Mutating a nanobody against a Trm112 family protein

The target is a Trm112 family protein: MDKRLLDILCCPVSKTPIRPATRSELDSINRTVAAGQLVTVAGTPVTAKVAEALITVDRKVVYRVEDGIPVMLPEEGIGTLQIADFPHE

The starting nanobody, numbered sequentially: QVQLVESGGGLVQAGGSLRLSCAASGSIFSFYKMGWYRQAPGKQREVVATSTRSGATYYADSVKGRFTISRDNDKNTVDLQMNNLKPEDTADYYCRAVRLGSSGYGDEYWGQGTQVTVSS

Modelled complex:
Amino acid sequence: MDKRLLDILCCPVSKTPIRPATRSELDSINRTVAAGQLVTVAGTPVTAKVAEALITVDRKVVYRVEDGIPVMLPEEGIGTLQIADFPHE
Amino acid sequence: QVQLVESGGGLVQAGGSLRLSCAASGSIFSFYKMGWYRQAPGKQREVVATSTRSGATYYADSVKGRFTISRDNDKNTVDLQMNNLKPEDTADYYCRAVRLGSSGYGDEYWGQGTQVTVSS
Repeated sequence: MDKRLLDILCCPVSKTPIRPATRSELDSINRTVAAGQLVTVAGTPVTAKVAEALITVDRKVVYRVEDGIPVMLPEEGIGTLQIADFPHE
Repeated sequence: QVQLVESGGGLVQAGGSLRLSCAASGSIFSFYKMGWYRQAPGKQREVVATSTRSGATYYADSVKGRFTISRDNDKNTVDLQMNNLKPEDTADYYCRAVRLGSSGYGDEYWGQGTQVTVSS
């Protein structure tokens, strides 16, 4: 993903700054995906492995990146309270 | 007001079994996910097992095959059957429930905890 795009992106709902998700965060997201326990804000099941994502700096909402393009739609957000082993830091 | 109340903790010998129970009260709203976390002295709280309303389950690797989570959506309860207990399972066990709202944030609720001690 283009790093210059990261400098201007924020959460489309809260306007909170975003950053790339860490490997530890992605691993926990994907364990929840594999368990069938993750849905978007719209209620759509997340069934495909997440290779790249952006996360709000307060670690509350995740947005997937597909083919280098962030999916920055409010209804596609993924709340992290659903992720049972999400890293504390 | 939502309240989560755990029960079933206690002292047990290694190799033994316990069943924890968690009941939610004060809300008619069904939770998306309920589950069990634990915290040993000096350690961070960690997930043990969770179950969604539809019955999808998740288990920490350390408890797979030994622990079984079960859930009654009508009663808003979640139980944890713990078999073949080991000293390293000693911890305070906490019930957690998650309600999904129309936002990406949701709401979470925690119980007060129940102590499990596994002696050798």

All structures and binding effects here come from computation rather than experiment.

The first variant of the starting design is Tyr32Phe/Gly106Ile. In CDR1, Tyr32 hydrogen-bonds to the target's Gln37 backbone and rests against Val39 and Gln82, while Gly106 in CDR3 grazes target Leu81. The pair is predicted to make the nanobody bind far worse. No reliable complex emerges, so the lost hydroxyl and added bulk are both suspects.

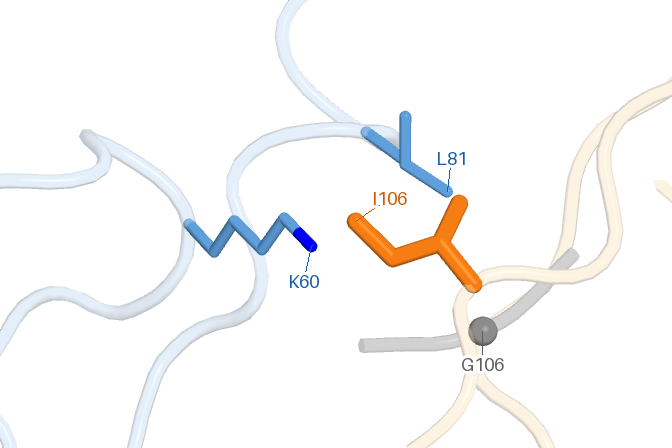
Gly106Ile on the earlier pose near target Lys60 and Leu81, with the old side chain gray, the new one orange and target residues blue. The close-ups each come from a single predicted structure, whose polar contacts are dashed; some don't hold up in repeat predictions, and the text doesn't count them.

Next is Phe29Ser/Lys33Glu/Tyr105Ile. Phe29 has no lasting contact, Lys33 hydrogen-bonds to target Gln37 and the Gln82 backbone, and Tyr105 meets target Ser14, Lys60 and Val61. After these mutations, predicted affinity is lower. The nanobody docks differently, with Glu33 salt-bridging to target Arg19 and Ile105 against Thr22, Arg23 and Leu26. The charge reversal may disfavor the original site.

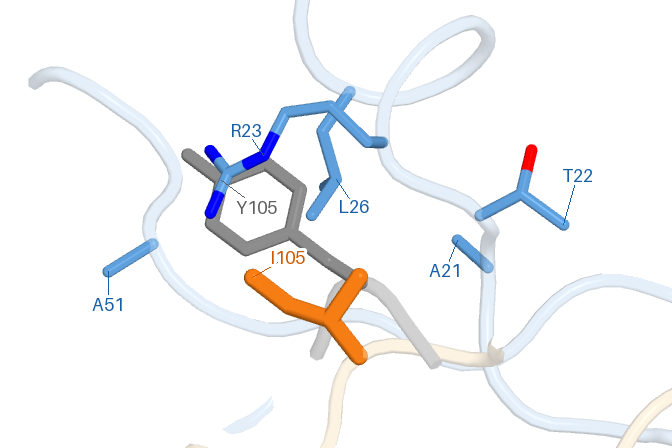
Tyr105Ile near target Thr22, Arg23 and Leu26, with the old binder overlaid on the new pose.

Tyr32Lys/Arg96Leu/Asp107Gln replaces the CDR1 tyrosine, an arginine that hydrogen-bonds to the target's Leu81 backbone, and an aspartate that brushes Leu81. In terms of binding, it is expected to be far inferior to the working design. Its placement is uncertain, plausibly because two anchors go at once.

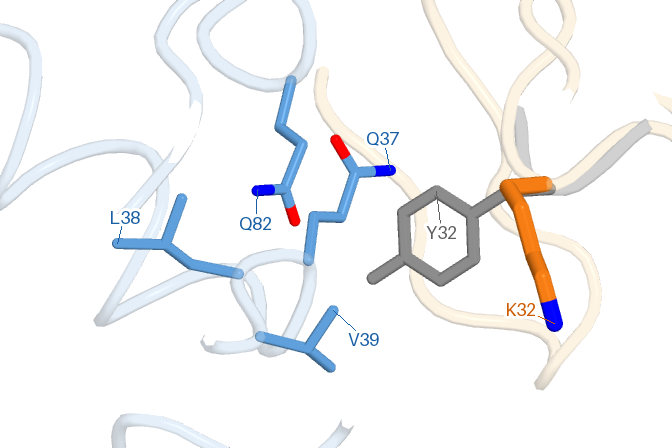
Tyr32Lys on the earlier pose beside target Gln37, Val39 and Gln82.

Tyr32Trp/Tyr105Gly/Asp107Gln changes both tyrosines, which face target Val39 and Val61 respectively, plus the peripheral aspartate. The predicted binding is essentially no different. Trp32 keeps the Val39 contact without the hydrogen bond, Gly105 lets go, and Gln107 still skims Leu81. A large ring at 32 may suffice, and Tyr105 looks dispensable here. The starting sequence remains the working design.

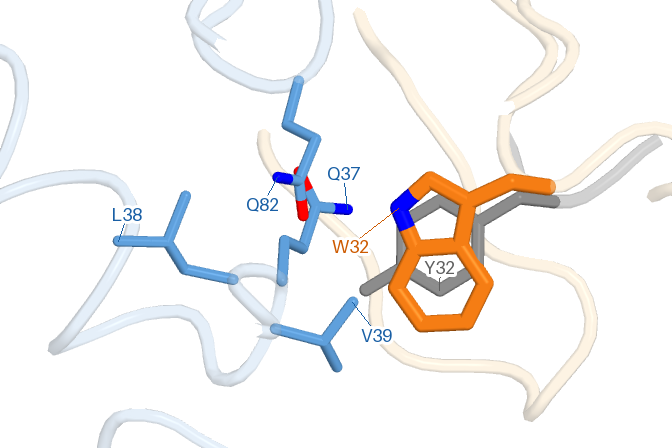
Tyr32Trp beside target Gln37, Val39 and Gln82.

Tyr32Val/Ser103Met alters the ring over target Val39 and a CDR3 serine that grazes target Val41. Afterward, computed affinity is much lower. There is no trustworthy pose, but valine may be too short to replace the ring.

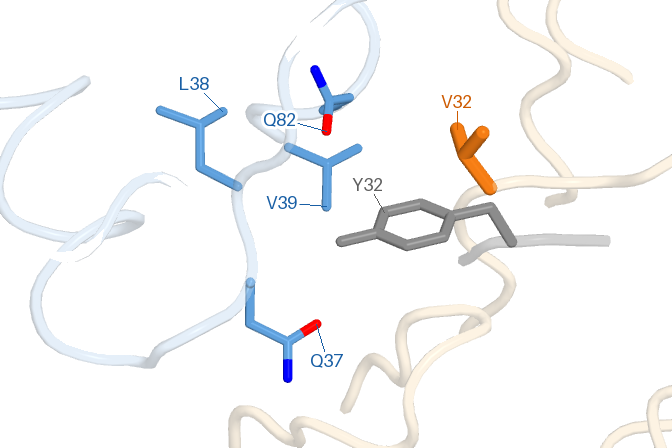
Tyr32Val beside target Gln37, Val39 and Gln82.

Thr50Ile/Thr57Glu/Tyr58Trp is all in CDR2. Thr50 hydrogen-bonds to target Gln37 through side chain and backbone, Thr57 brushes Ala35 and Gln37, and Tyr58 lies against Ala35 and hydrogen-bonds to Asp85. This presumably makes a far inferior binder. The complex is unresolved, and losing two hydrogen-bonding hydroxyls is a plausible cause.

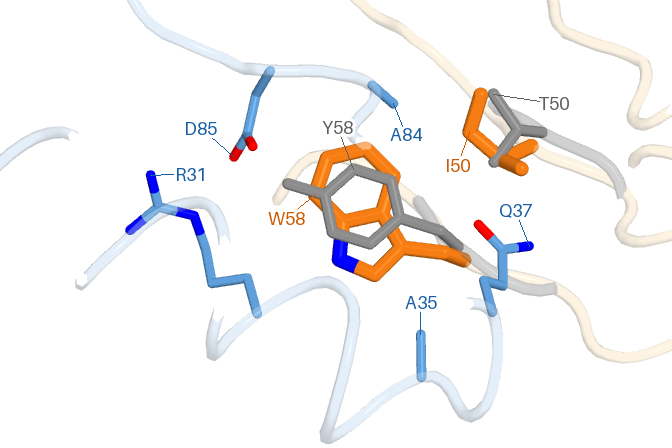
Tyr58Trp and Thr50Ile on the earlier pose near target Ala35, Gln37 and Asp85.

In Thr50Tyr/Ala56Asp/Leu100Arg, the first two original residues hydrogen-bond to target Gln37, Ala56 through its backbone, and Leu100 leans on target Gln82. The mutations are predicted to weaken binding greatly. No dependable pose results; crowding around Gln37 or the new charges could be responsible.

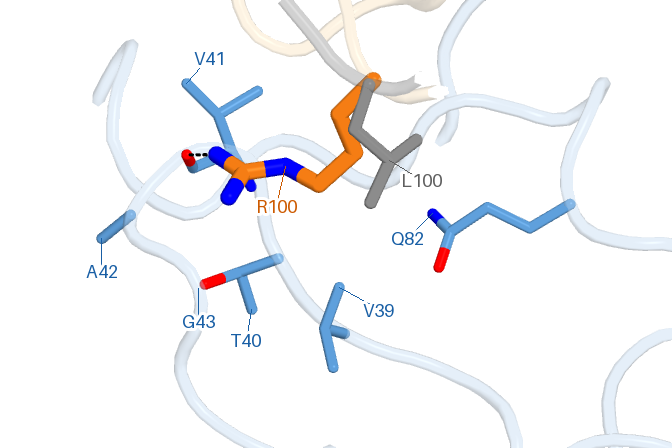
Leu100Arg near target Val39, Val41 and Gln82.

Thr50Leu/Thr57Asn/Tyr58Leu revisits the CDR2 trio facing target Ala35, Gln37 and Asp85. After this change, modelled affinity is lower. The pose shifts, Leu50 meets target Ala84, and positions 57 and 58 disengage. The nanobody's Tyr32 and Lys33 also lose their hydrogen bonds to Gln37, suggesting that polar CDR2 contacts help position CDR1.

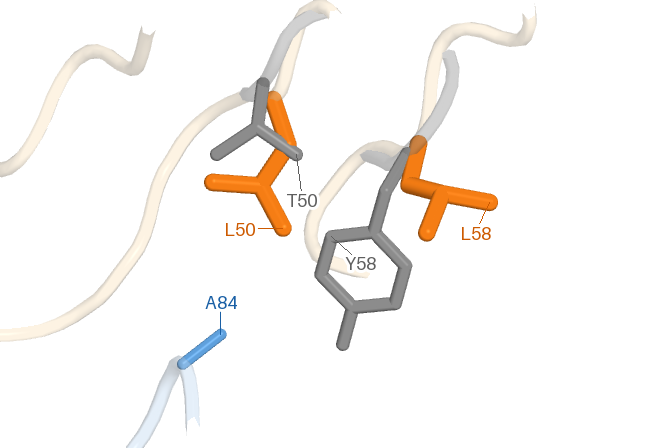
Tyr58Leu and Thr50Leu near target Ala84, with the old binder overlaid on the new pose.

Lys33Glu/Ala56Ser/Tyr105Lys changes two partners of target Gln37 and the tyrosine beside target Lys60. For binding, it is expected to be far inferior to the working design. It finds no credible placement. Glu33 cannot donate lysine's hydrogen bonds, and Lys105 might repel Lys60.

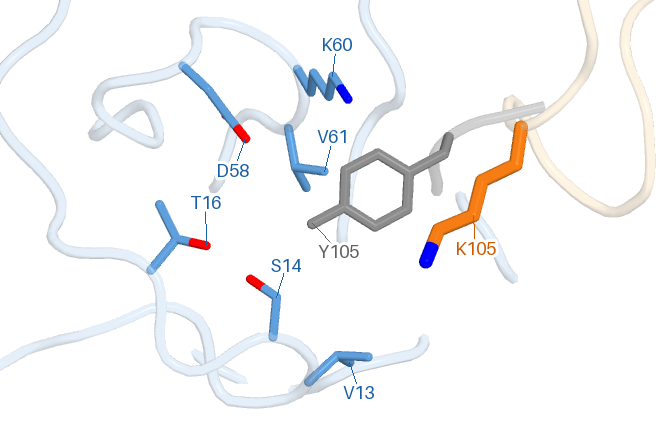
Tyr105Lys near target Ser14, Lys60 and Val61.

Ser30Asn/Lys33Gln/Thr52Ile changes a serine with no stable contact, the lysine bonded to target Gln37 and Gln82, and a CDR2 threonine resting against Gln37. It is predicted to make the nanobody bind better. Asn30 stays free, Gln33 keeps only the Gln82 backbone bond, and Ile52 lies against Gln37. A neutral donor may suffice at 33, and isoleucine may cover Gln37 better, though their effects cannot be separated. This becomes the working design.

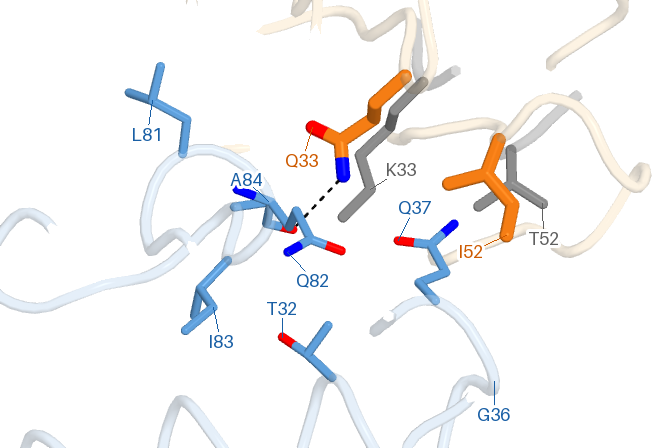
Lys33Gln and Thr52Ile near target Gln37 and Gln82.

Tyr32Pro/Ala56Gly alters two residues that hydrogen-bond to target Gln37. Afterward, predicted affinity is far lower. Gly56 keeps its backbone bond, but Pro32 only grazes target Val39. Despite new CDR3 contacts, the nanobody's Tyr37 and Thr50 lose hydrogen bonds to target Ala84 and Gln37, so the disturbance appears to spread.

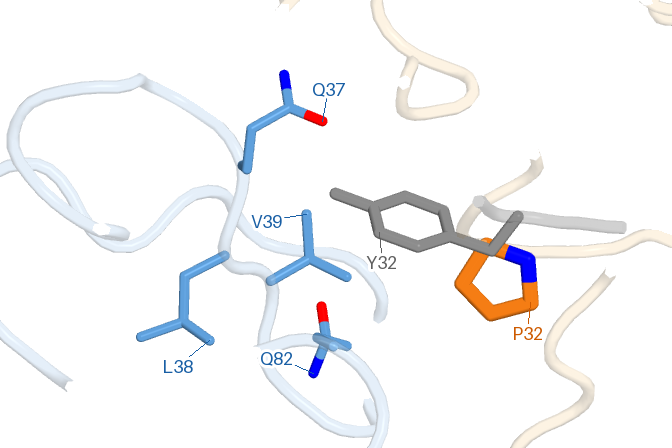
Tyr32Pro beside target Gln37, Val39 and Gln82.

Tyr32Met/Leu100Pro replaces two residues that flank target Gln82. As a binder, it is presumably far inferior to the working design. Its pose is unreliable. Methionine lacks a flat ring, and proline may distort CDR3.

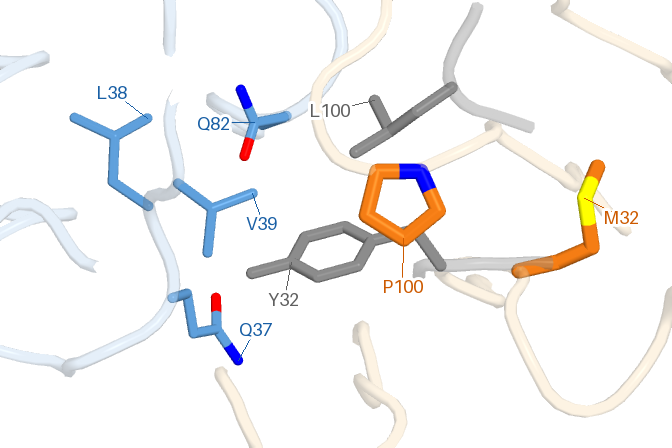
Tyr32Met and Leu100Pro near target Val39 and Gln82.

Thr57Glu/Ser103Arg/Gly106Ser changes light contacts: Thr57 with target Ala35 and Gln37, Ser103 with Val13, Val41 and Val61, and Gly106 with Leu81. It is predicted to make binding much worse. Ser106 settles against Leu81, while Glu57 and Arg103 remain marginal. The nanobody's Tyr37 and Thr50 again lose hydrogen bonds, hinting that edge residues influence how the center sits.

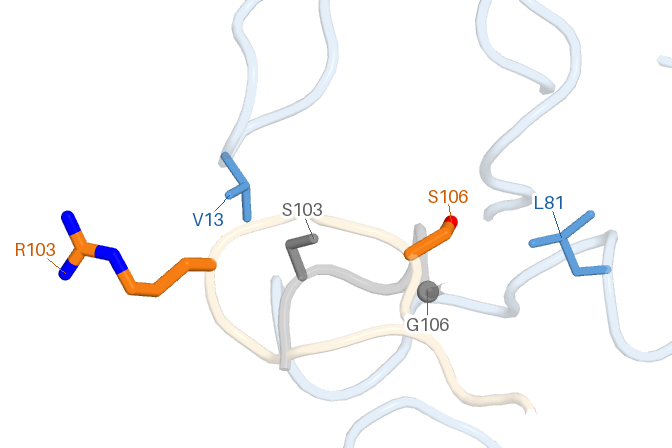
Ser103Arg and Gly106Ser near target Val13 and Leu81.

Ile52Leu/Thr57Leu/Arg99Leu swaps the isoleucine against target Gln37, the threonine skimming it, and a CDR3 arginine with no lasting contact. After these swaps, computed affinity is far lower. Leu52 still meets Gln37, Leu57 grazes it and Leu99 stays free, but Thr50 loses its backbone bond to Gln37 and Tyr58 leaves target Ala35. Leucine's different branching may unsettle CDR2.

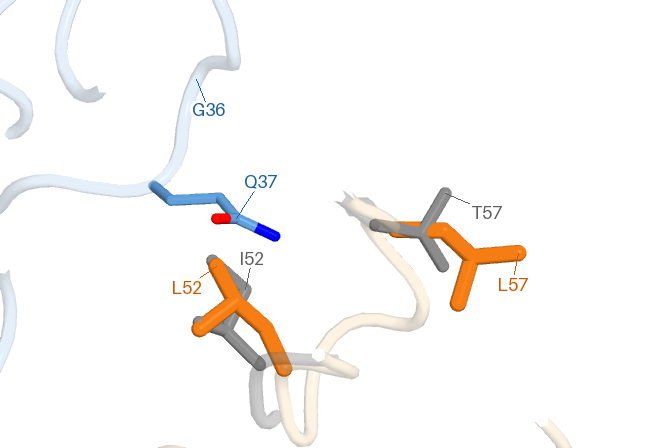
Ile52Leu and Thr57Leu near target Gly36 and Gln37.

Phe29Ser/Ile52Val changes a noncontacting CDR1 residue and the isoleucine against target Gln37. In terms of binding, it is expected to be superior to the working design, and it is carried forward. Ser29 stays free and Val52 keeps the contact. The nanobody's Gln44, Val47 and Tyr58 gain contacts with target His88 and Asp85, while Val98 leaves Leu81. A smaller beta-branched residue may seat better, though Ser29 could contribute indirectly.

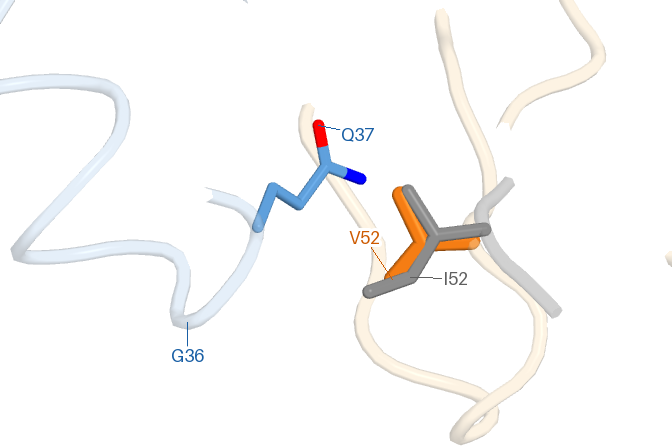
Ile52Val near target Gly36 and Gln37.

Tyr32Ser/Thr57Leu/Tyr58Asn replaces the ring over target Val39, the threonine near Ala35, and the tyrosine bonded to Asp85. It is predicted to make the nanobody bind worse. Ser32 disengages, Leu57 stays marginal, and Asn58 reaches Ala35 but not Asp85. CDR3 gains contacts while the framework loses some with target Ala84, Asp85 and His88. Short polar side chains apparently cannot span these gaps.

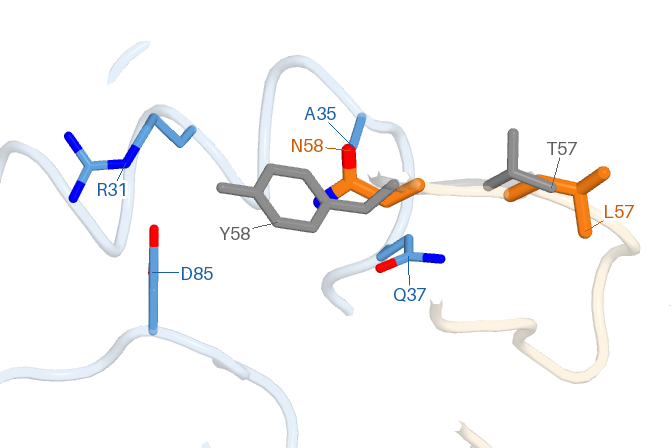
Tyr58Asn and Thr57Leu near target Ala35, Gln37 and Asp85.

Arg96Tyr/Gly104Leu/Asp107Gly changes the arginine bonded to the target's Leu81 backbone, a glycine brushing target Val41 and Gly79, and the aspartate near Leu81. Afterward, modelled affinity is far lower. The nanobody docks differently, with Leu104 against target Met1, Pro20 and Glu52, Tyr96 grazing Arg19 and Thr22, and Gly107 free. Losing the arginine anchor and exchanging glycines may reshape CDR3.

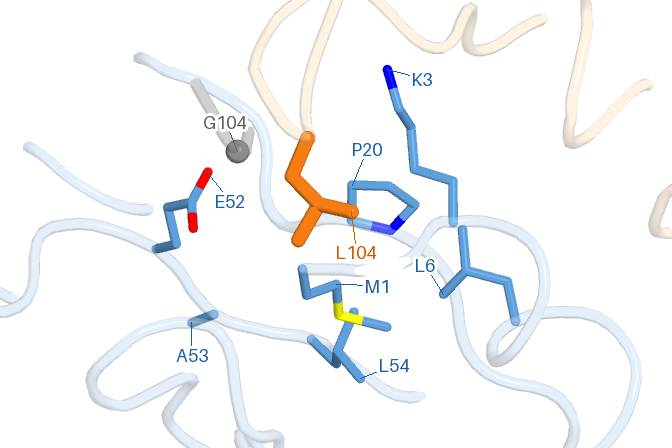
Gly104Leu near target Met1, Pro20 and Glu52, with the old binder overlaid on the new pose.

The best design carries Phe29Ser/Ser30Asn/Lys33Gln/Thr52Val relative to the start, and is predicted to bind far better, with a confidently modelled interface: QVQLVESGGGLVQAGGSLRLSCAASGSISNFYQMGWYRQAPGKQREVVATSVRSGATYYADSVKGRFTISRDNDKNTVDLQMNNLKPEDTADYYCRAVRLGSSGYGDEYWGQGTQVTVSS

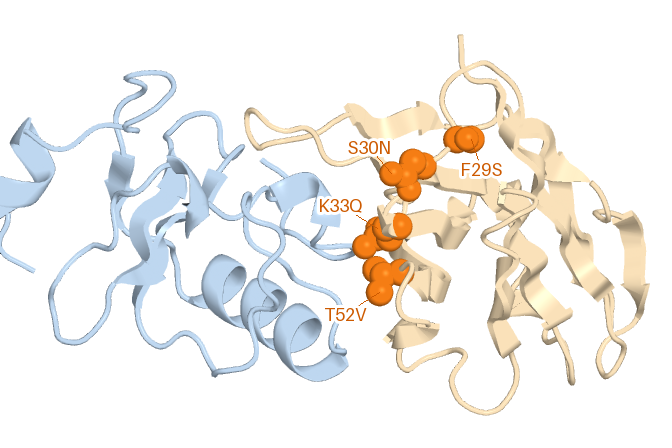
The final complex, with the target pale blue, the binder pale orange and the mutated side chains as orange spheres.

The predictions favor a binder that surrounds target Gln37 and holds the stretch from Leu81 to His88. Around Gln37, they favor a large aromatic at 32 (tyrosine, or possibly tryptophan), hydrogen-bonding Thr50, small Ala56 and beta-branched valine or isoleucine at 52. Along the other stretch, Gln33 and Arg96 donate hydrogen bonds to the target backbone, Leu100 covers Gln82, and Tyr58 reaches Asp85. The nanobody's framework residues Tyr37, Gln44, Arg45 and Val47 engage target Ala84, Asp85 and His88, although none was mutated.

The models disfavor nonaromatic residues at 32, glutamate at 33, bulky replacements at 50, leucine at 52, and substitutions at 57, 58, 96 or 100. Since every mutation came with others, these are patterns across combinations rather than isolated effects.